# A minibinder for a Corynebacterium trypsin-like peptidase domain-containing protein

Target sequence: MLPSNLARITNGSRYCSGVLCTPDTVLTCAHFFRDVSGTTFIWIRGKRLVYKELKIIPGTDVAVLTLPTRISIAPDELPTFGPSPLPGALTATFGLGGTTRSNSHFRVRHGRFFMRVPFAMSRDRKTKVRPAGWIFNHNAAVLGDSGGPVYSNGKLFAVQSMIMAPGGVNTHVATVALVDEAMIR

Starting binder: MRIFELTNPKLGIRVVLIIKKIKPDEPNVEFTAFDDDDDDDDDEYERELEKFFQDLADALEIEPI

The two are predicted to dock like this:
């Protein structure tokens, strides 16, 4: 069962995750939109929507989607933003990676914050994150998790972006794109 | 056990990722502090930083998901 603020974002057979931050605003990863064709749908709270506006946050892997209508949701079901935590802090990442059905349960990946880093990028140089965080997850983040909210101490501080996988072996270390409330204003 | 190490002496950065047997909480990344606390200078520092993180991305095969 999806948490009330978790969004699924689909384009053809591809999908990623996102989080509703206000009744009409979803945070997600930017890299998903690099290769879209046709219609992108946002699935949130039992609705299927097409965004009214896509804003790519410059220099980092964060996108902001403005929905065409306000979602009925209680204020305490929307996330509260907070700063990136100190090294060693407990983290929880919510995402839809590893799910193949619209009724599939979300996954929560519990972990620990390693550190903030000023910059990170993908091997192909096309995905850049500034500033970034590194997180170890007990259960590794996988395809489809990107864009999903990352929490520490009950506060949203990042969205999932990339993984470290030398030789194709997932290390359980994720790169997350730090977010702040100014991005949705 | 796998060890990934990348160092940039100009920046005073050393990243060491040590991956041990699978236990939660065991991956280890060491990020060595800069020699100089004043990092607001600027184009040269930024270029070196970008180069370091490019090299890191290649070594760790960092991929978006």
């Amino acid at each position: 069962m999806l948490p009330s603020n978790l969004a699924r974002i689909t384009n053809g057979s591809r999908y990623c995750s996102g989080v509703l931050c206000t009744p009409d605003t979803v945070l997600t990863c930017a890299h998903f939109f690099r290769d879209v064709s046709g219609t992108t749908f946002i699935w949130i709270r039992g609705k299927r929507l097409v965004y009214k506006e896509l804003k790519i946050i410059p220099g980092t892997d964060v996108a902001v989607l403005t929905l065409p209508t306000r979602i009925s949701i209680a204020p305490d079901e929307l996330p509260t933003f907070g700063p990136s935590p100190l090294p060693g802090a407990l983290t929880a990442t919510f995402g839809l990676g590893g799910t193949t059905r619209s009724n599939s349960h979300f996954r929560v990946r519990h972990g620990r914050f390693f550190m903030r880093v000023p910059f990170a990028m993908s091997r192909d140089r096309k995905t850049k994150v500034r500033p970034a965080g590194w997180i170890f997850n007990h259960n590794a983040a996988v395809l489809g998790d990107s864009g999903g909210p990352v929490y520490s101490n009950g506060k949203l501080f990042a969205v999932q972006s990339m993984i470290m996988a030398p030789g194709g072996v997932n290390t359980h270390v994720a790169t997350v794109a730090l977010v702040d409330e100014a991005m949705i204003r | 056990m796998r060890i990934f190490e990348l160092t940039n002496p100009k920046l005073g950065i050393r990243v060491v990722l040590i991956i041990k047997k699978i236990k939660p909480d065991e991956p280890n990344v060491e990020f060595t502090a800069f020699d100089d606390d004043d990092d607001d200078d600027d184009d040269e520092y930024e270029r070196e930083l970008e180069k370091f993180f490019q090299d890191l991305a290649d070594a760790l095969e960092i991929e978006p998901i």

All structures and mutation effects here came from computational prediction, not measurement.

## The third strand, helix and tail

The first variant combined P to Y at position 27 with Q to A at position 54, and was expected to enhance affinity. On the binder's third strand, Y27 lay against target V169, whereas proline had touched F136. In the helix, A54 still met target M121 and R125 but lost a hydrogen bond to the R125 backbone. Either mutation could have been responsible, and both entered the current lead.

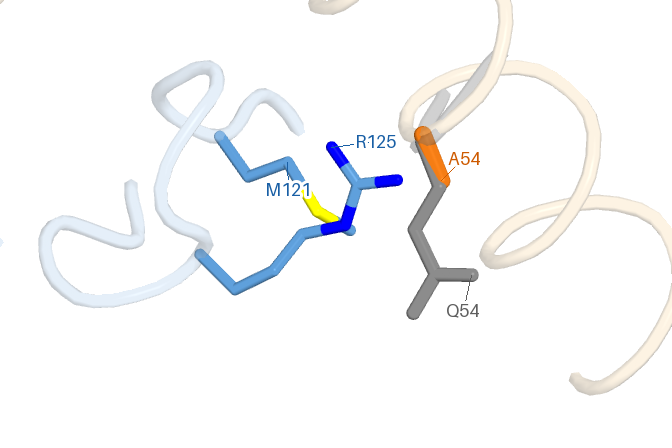
Q to A at position 54 beside target M121 and R125, with the old side chain gray, the new one orange and target residues blue. Each close-up shows one of several predicted models, with close polar atoms joined by dashes; the discussion ignores those that don't recur across predictions.

P to A at position 64, in the binder's C-terminal tail, left predicted affinity about the same. Alanine kept proline's contacts with target H31 and T127, so the ring seemed dispensable. The lead kept proline.

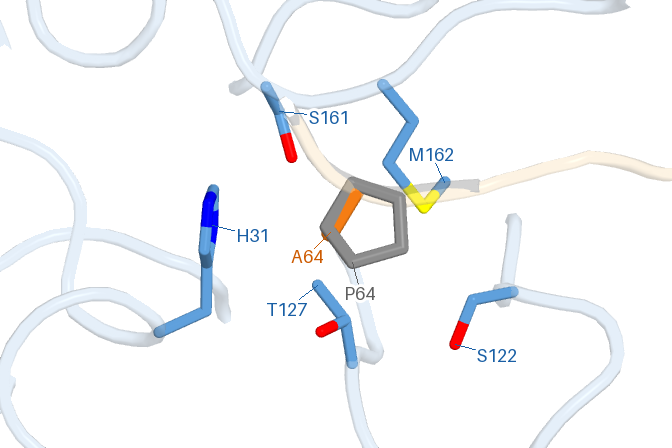
P to A at position 64, near target H31 and T127.

Pairing F to L at position 31 with A to I at position 59 was expected to enhance affinity, and both were retained. On the third strand, leucine kept target F114 and W134 and traded M164 for M115, perhaps fitting this hydrophobic patch more comfortably than a rigid ring. Helix position 59 only grazed target P166 before and after, so contacts did not reveal its share.

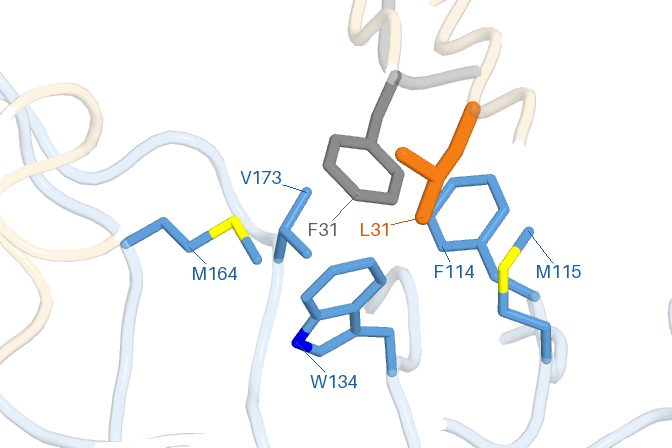
F to L at position 31, among target F114, M115, W134 and M164.

With E to G at position 61 and E to Q at position 63, no real change in affinity was predicted, and the lead stood. Both tail residues lost their salt bridges to target R123 but kept backbone hydrogen bonds to A165 and I163, respectively. Backbone pairing probably mattered more here than charge.

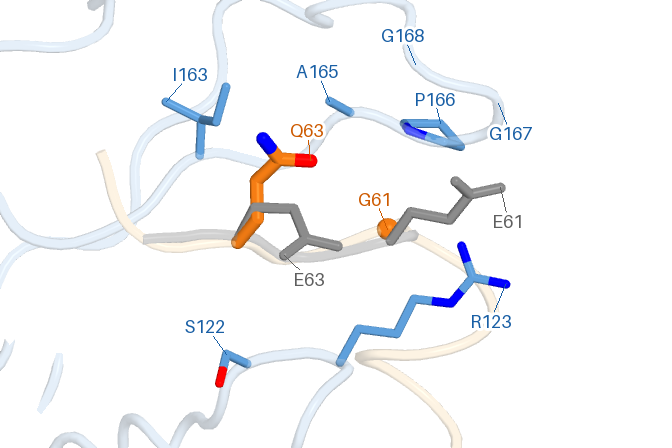
E to G at position 61 and E to Q at position 63, with target R123, I163 and A165.

R to D at position 2 plus E to M at position 50 was also predicted to be neutral and was set aside. The first-strand residue lost its contact with target P166. In the helix, methionine kept target F119 but gave up M121 and a salt bridge to K128, suggesting that this charge pair was not essential.

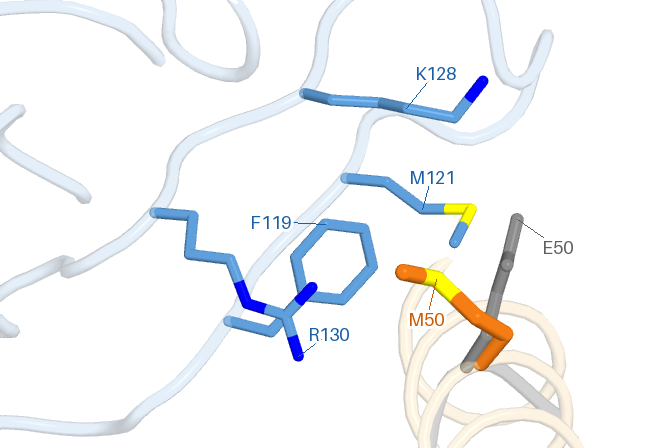
E to M at position 50, near target F119, M121 and K128.

## The helix face and neighboring sheet

A to G at position 57 made little difference to expected affinity and was not adopted. Alanine's methyl group had rested on target M121, while glycine only brushed M121 and R123. That small contact apparently contributed little.

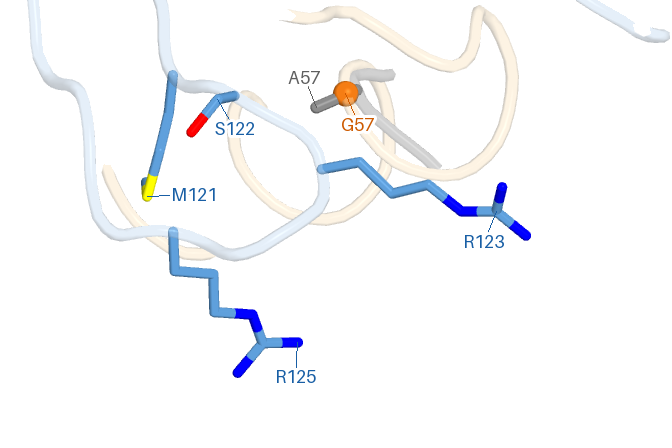
A to G at position 57, beside target M121 and R123.

V to Y at position 15 together with F to M at position 53 was expected to reduce affinity, so both were dropped. On the second strand, tyrosine kept target W134 and added M115. In the helix, methionine held target F119 and W134 and gained A120, but lost V117 and P118. Crowding by tyrosine or loss of phenylalanine's broad face could each have hurt.

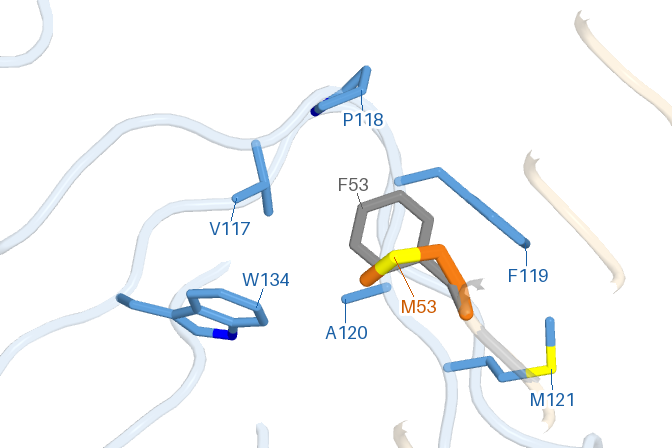
F to M at position 53, with target V117, P118, F119, A120 and W134.

D to I at position 35, on the third strand, was expected to enhance affinity and joined the lead. Aspartate had made no stable contact, whereas isoleucine nestled against target M115, V117 and P118. The likely benefit was covering a nonpolar patch with a branched side chain well suited to a strand.

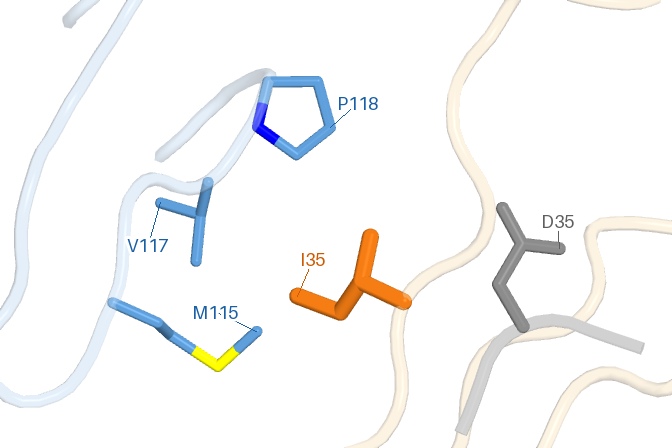
D to I at position 35, against target M115, V117 and P118.

## The tail and the end of the helix

Predicted affinity held steady with G to E at position 12 and I to V at position 62, and neither was kept. Position 12, on the second strand, had no lasting target contact either way. In the tail, valine preserved the backbone hydrogen bond to target R123 and the contact with M162, while exchanging M164 for S122.

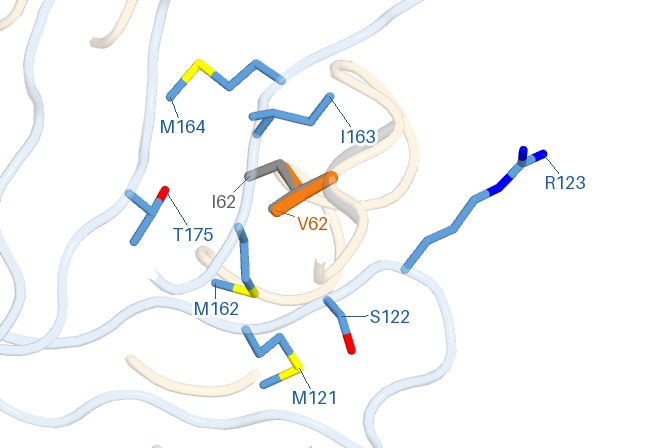
I to V at position 62, near target S122, R123, M162 and M164.

L to F at position 60, again with I to V at position 62, brought no appreciable shift in expected affinity and left the lead unchanged. At the helix end, phenylalanine reproduced leucine's contact with target M164 and its backbone bond to A165, while valine behaved as before. Both sites seemed to tolerate some variation in hydrophobic size.

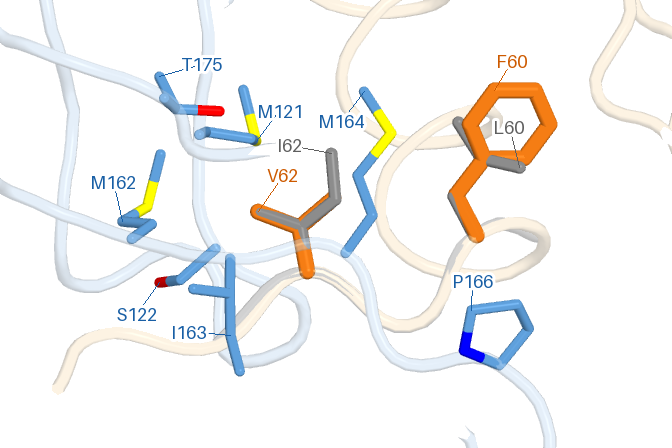
L to F at position 60 and I to V at position 62, with target S122, M162 and M164.

I to N at position 65, the binder's C terminus, was predicted to leave affinity much as it was and was not retained. Asparagine kept the backbone bonds to target G144 and S161, lost those contacts isoleucine had made with A141 and S146, and added hydrogen bonds to Q160 and the V142 backbone. The new polar interactions may have offset the losses.

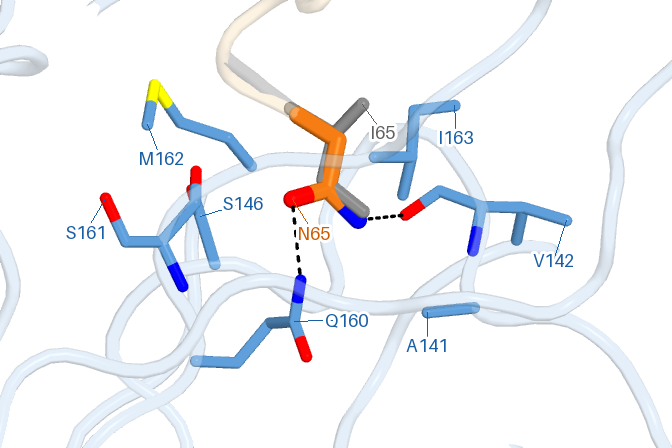
I to N at position 65, among target A141, V142, S146 and Q160.

## The surface around target W134 and M121

L to I at position 49 with L to Y at position 56 was expected to reduce affinity sharply, and was discarded. Isoleucine kept target P118 but lost F119, while tyrosine kept W134 and added M164. Binder E50 also swapped its salt bridge from target K128 to R130. Beta branching in a helix, or a bulky polar ring at a hydrophobic contact, may have disturbed the fit.

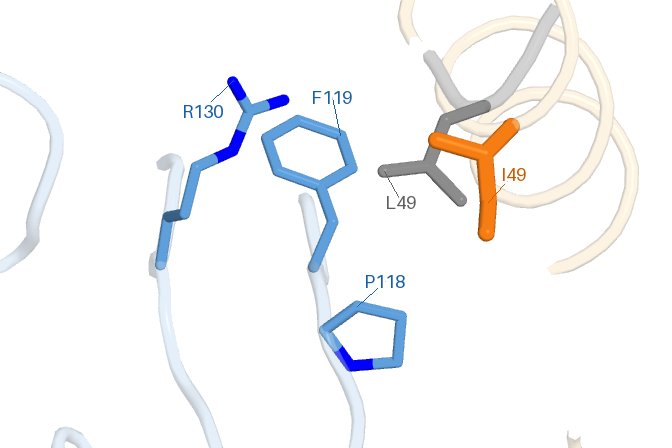
L to I at position 49, beside target P118 and F119.

V to Y at position 15, this time alone, gave a large expected reduction in affinity and was rejected. Tyrosine touched target W134 just as valine had, so the contacts explained little, though binder L49 lost target F119. Both variants carrying Y15 fared worse, suggesting too little room for the ring.

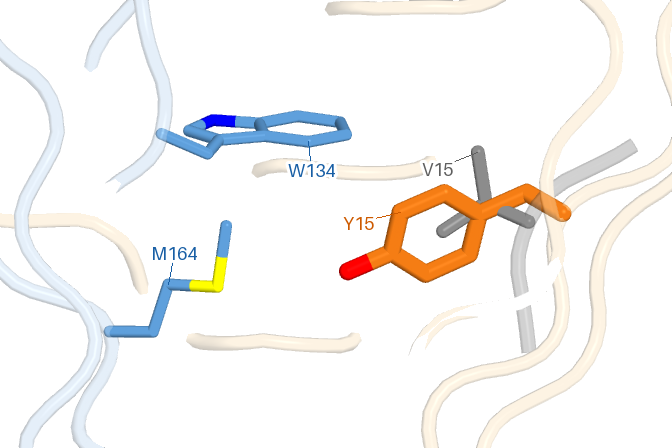
V to Y at position 15, near target W134 and M164.

Combining E to D at position 46 with A to L at position 57 was expected to reduce affinity greatly, and the lead stayed. E46 had formed a salt bridge with target R130, and A57 had sat against M121 and S122. The variant could not be placed reliably on the target, so its contacts were unknown. Leucine may have been too large, or aspartate too short.

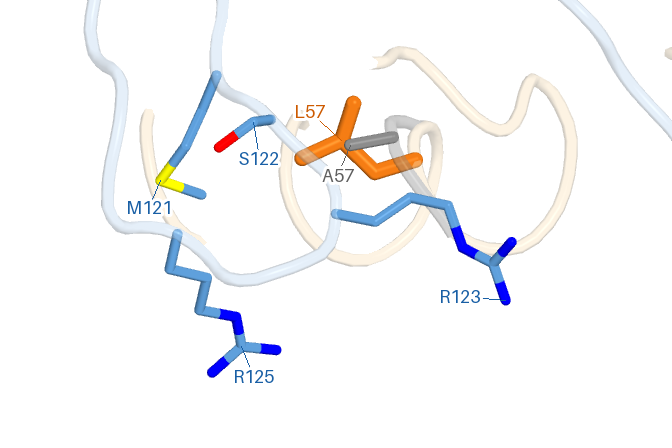
A to L at position 57, with target M121 and S122.

A to G at position 57 with D to E at position 58 was expected to enhance affinity, and both were adopted. Glycine only skimmed target M121 and R123, and glutamate replaced a salt bridge to R125 with glancing contacts to R123 and R125. These looser contacts did not explain the gain. Glycine alone had been neutral, hinting at a role for E58, but that was in an earlier lead.

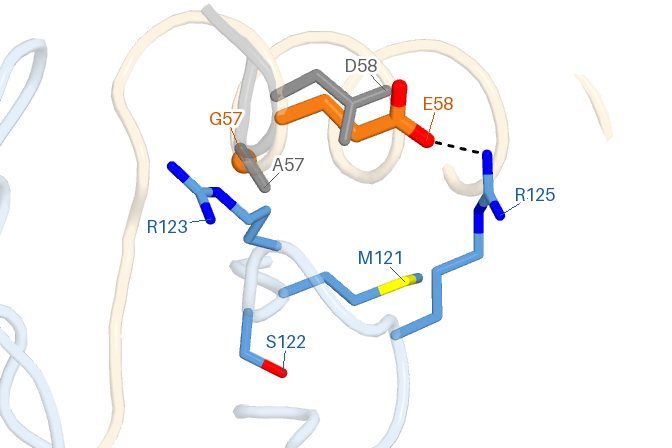
A to G at position 57 and D to E at position 58, near target M121, R123 and R125.

## The whole interface

The best design carried Y27, L31, I35, A54, G57, E58 and I59. It had a confidently modelled interface and was expected to bind far better than the starting binder.

Final binder: MRIFELTNPKLGIRVVLIIKKIKPDEYNVELTAFIDDDDDDDDEYERELEKFFADLGEILEIEPI

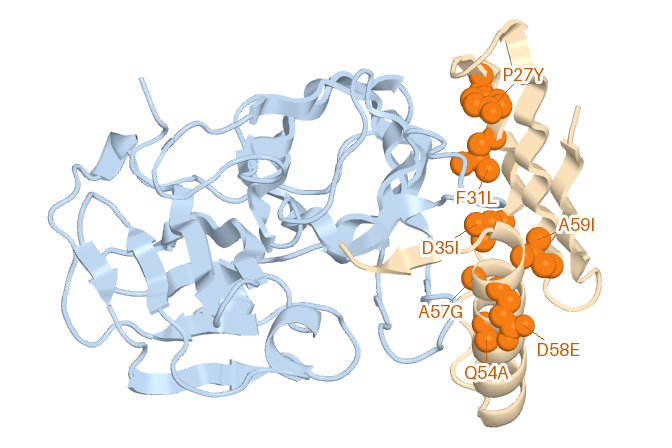
The final complex, with the target pale blue, the binder pale orange and side chains that differ from the start as orange spheres.

The predictions favored hydrophobic coverage of the target surface from F114 to F119 and around W134. In the binder, this meant aliphatic side chains at V15, L31 and I35, with I35 the only gain traced to a single mutation, alongside L49, F53 and L56 on the helix. Residues 60 to 65 supplied backbone hydrogen bonds and tolerated varied side chains, although only hydrophobic ones were tried at 60 and 62. The salt bridges to target R123, R125 and K128 appeared dispensable.

The clearest thing to avoid was tyrosine at binder position 15. Less certainly, since the mutations came in pairs, the predictions favored keeping E46, L49, F53 and L56, and keeping position 57 small where the helix passed target M121.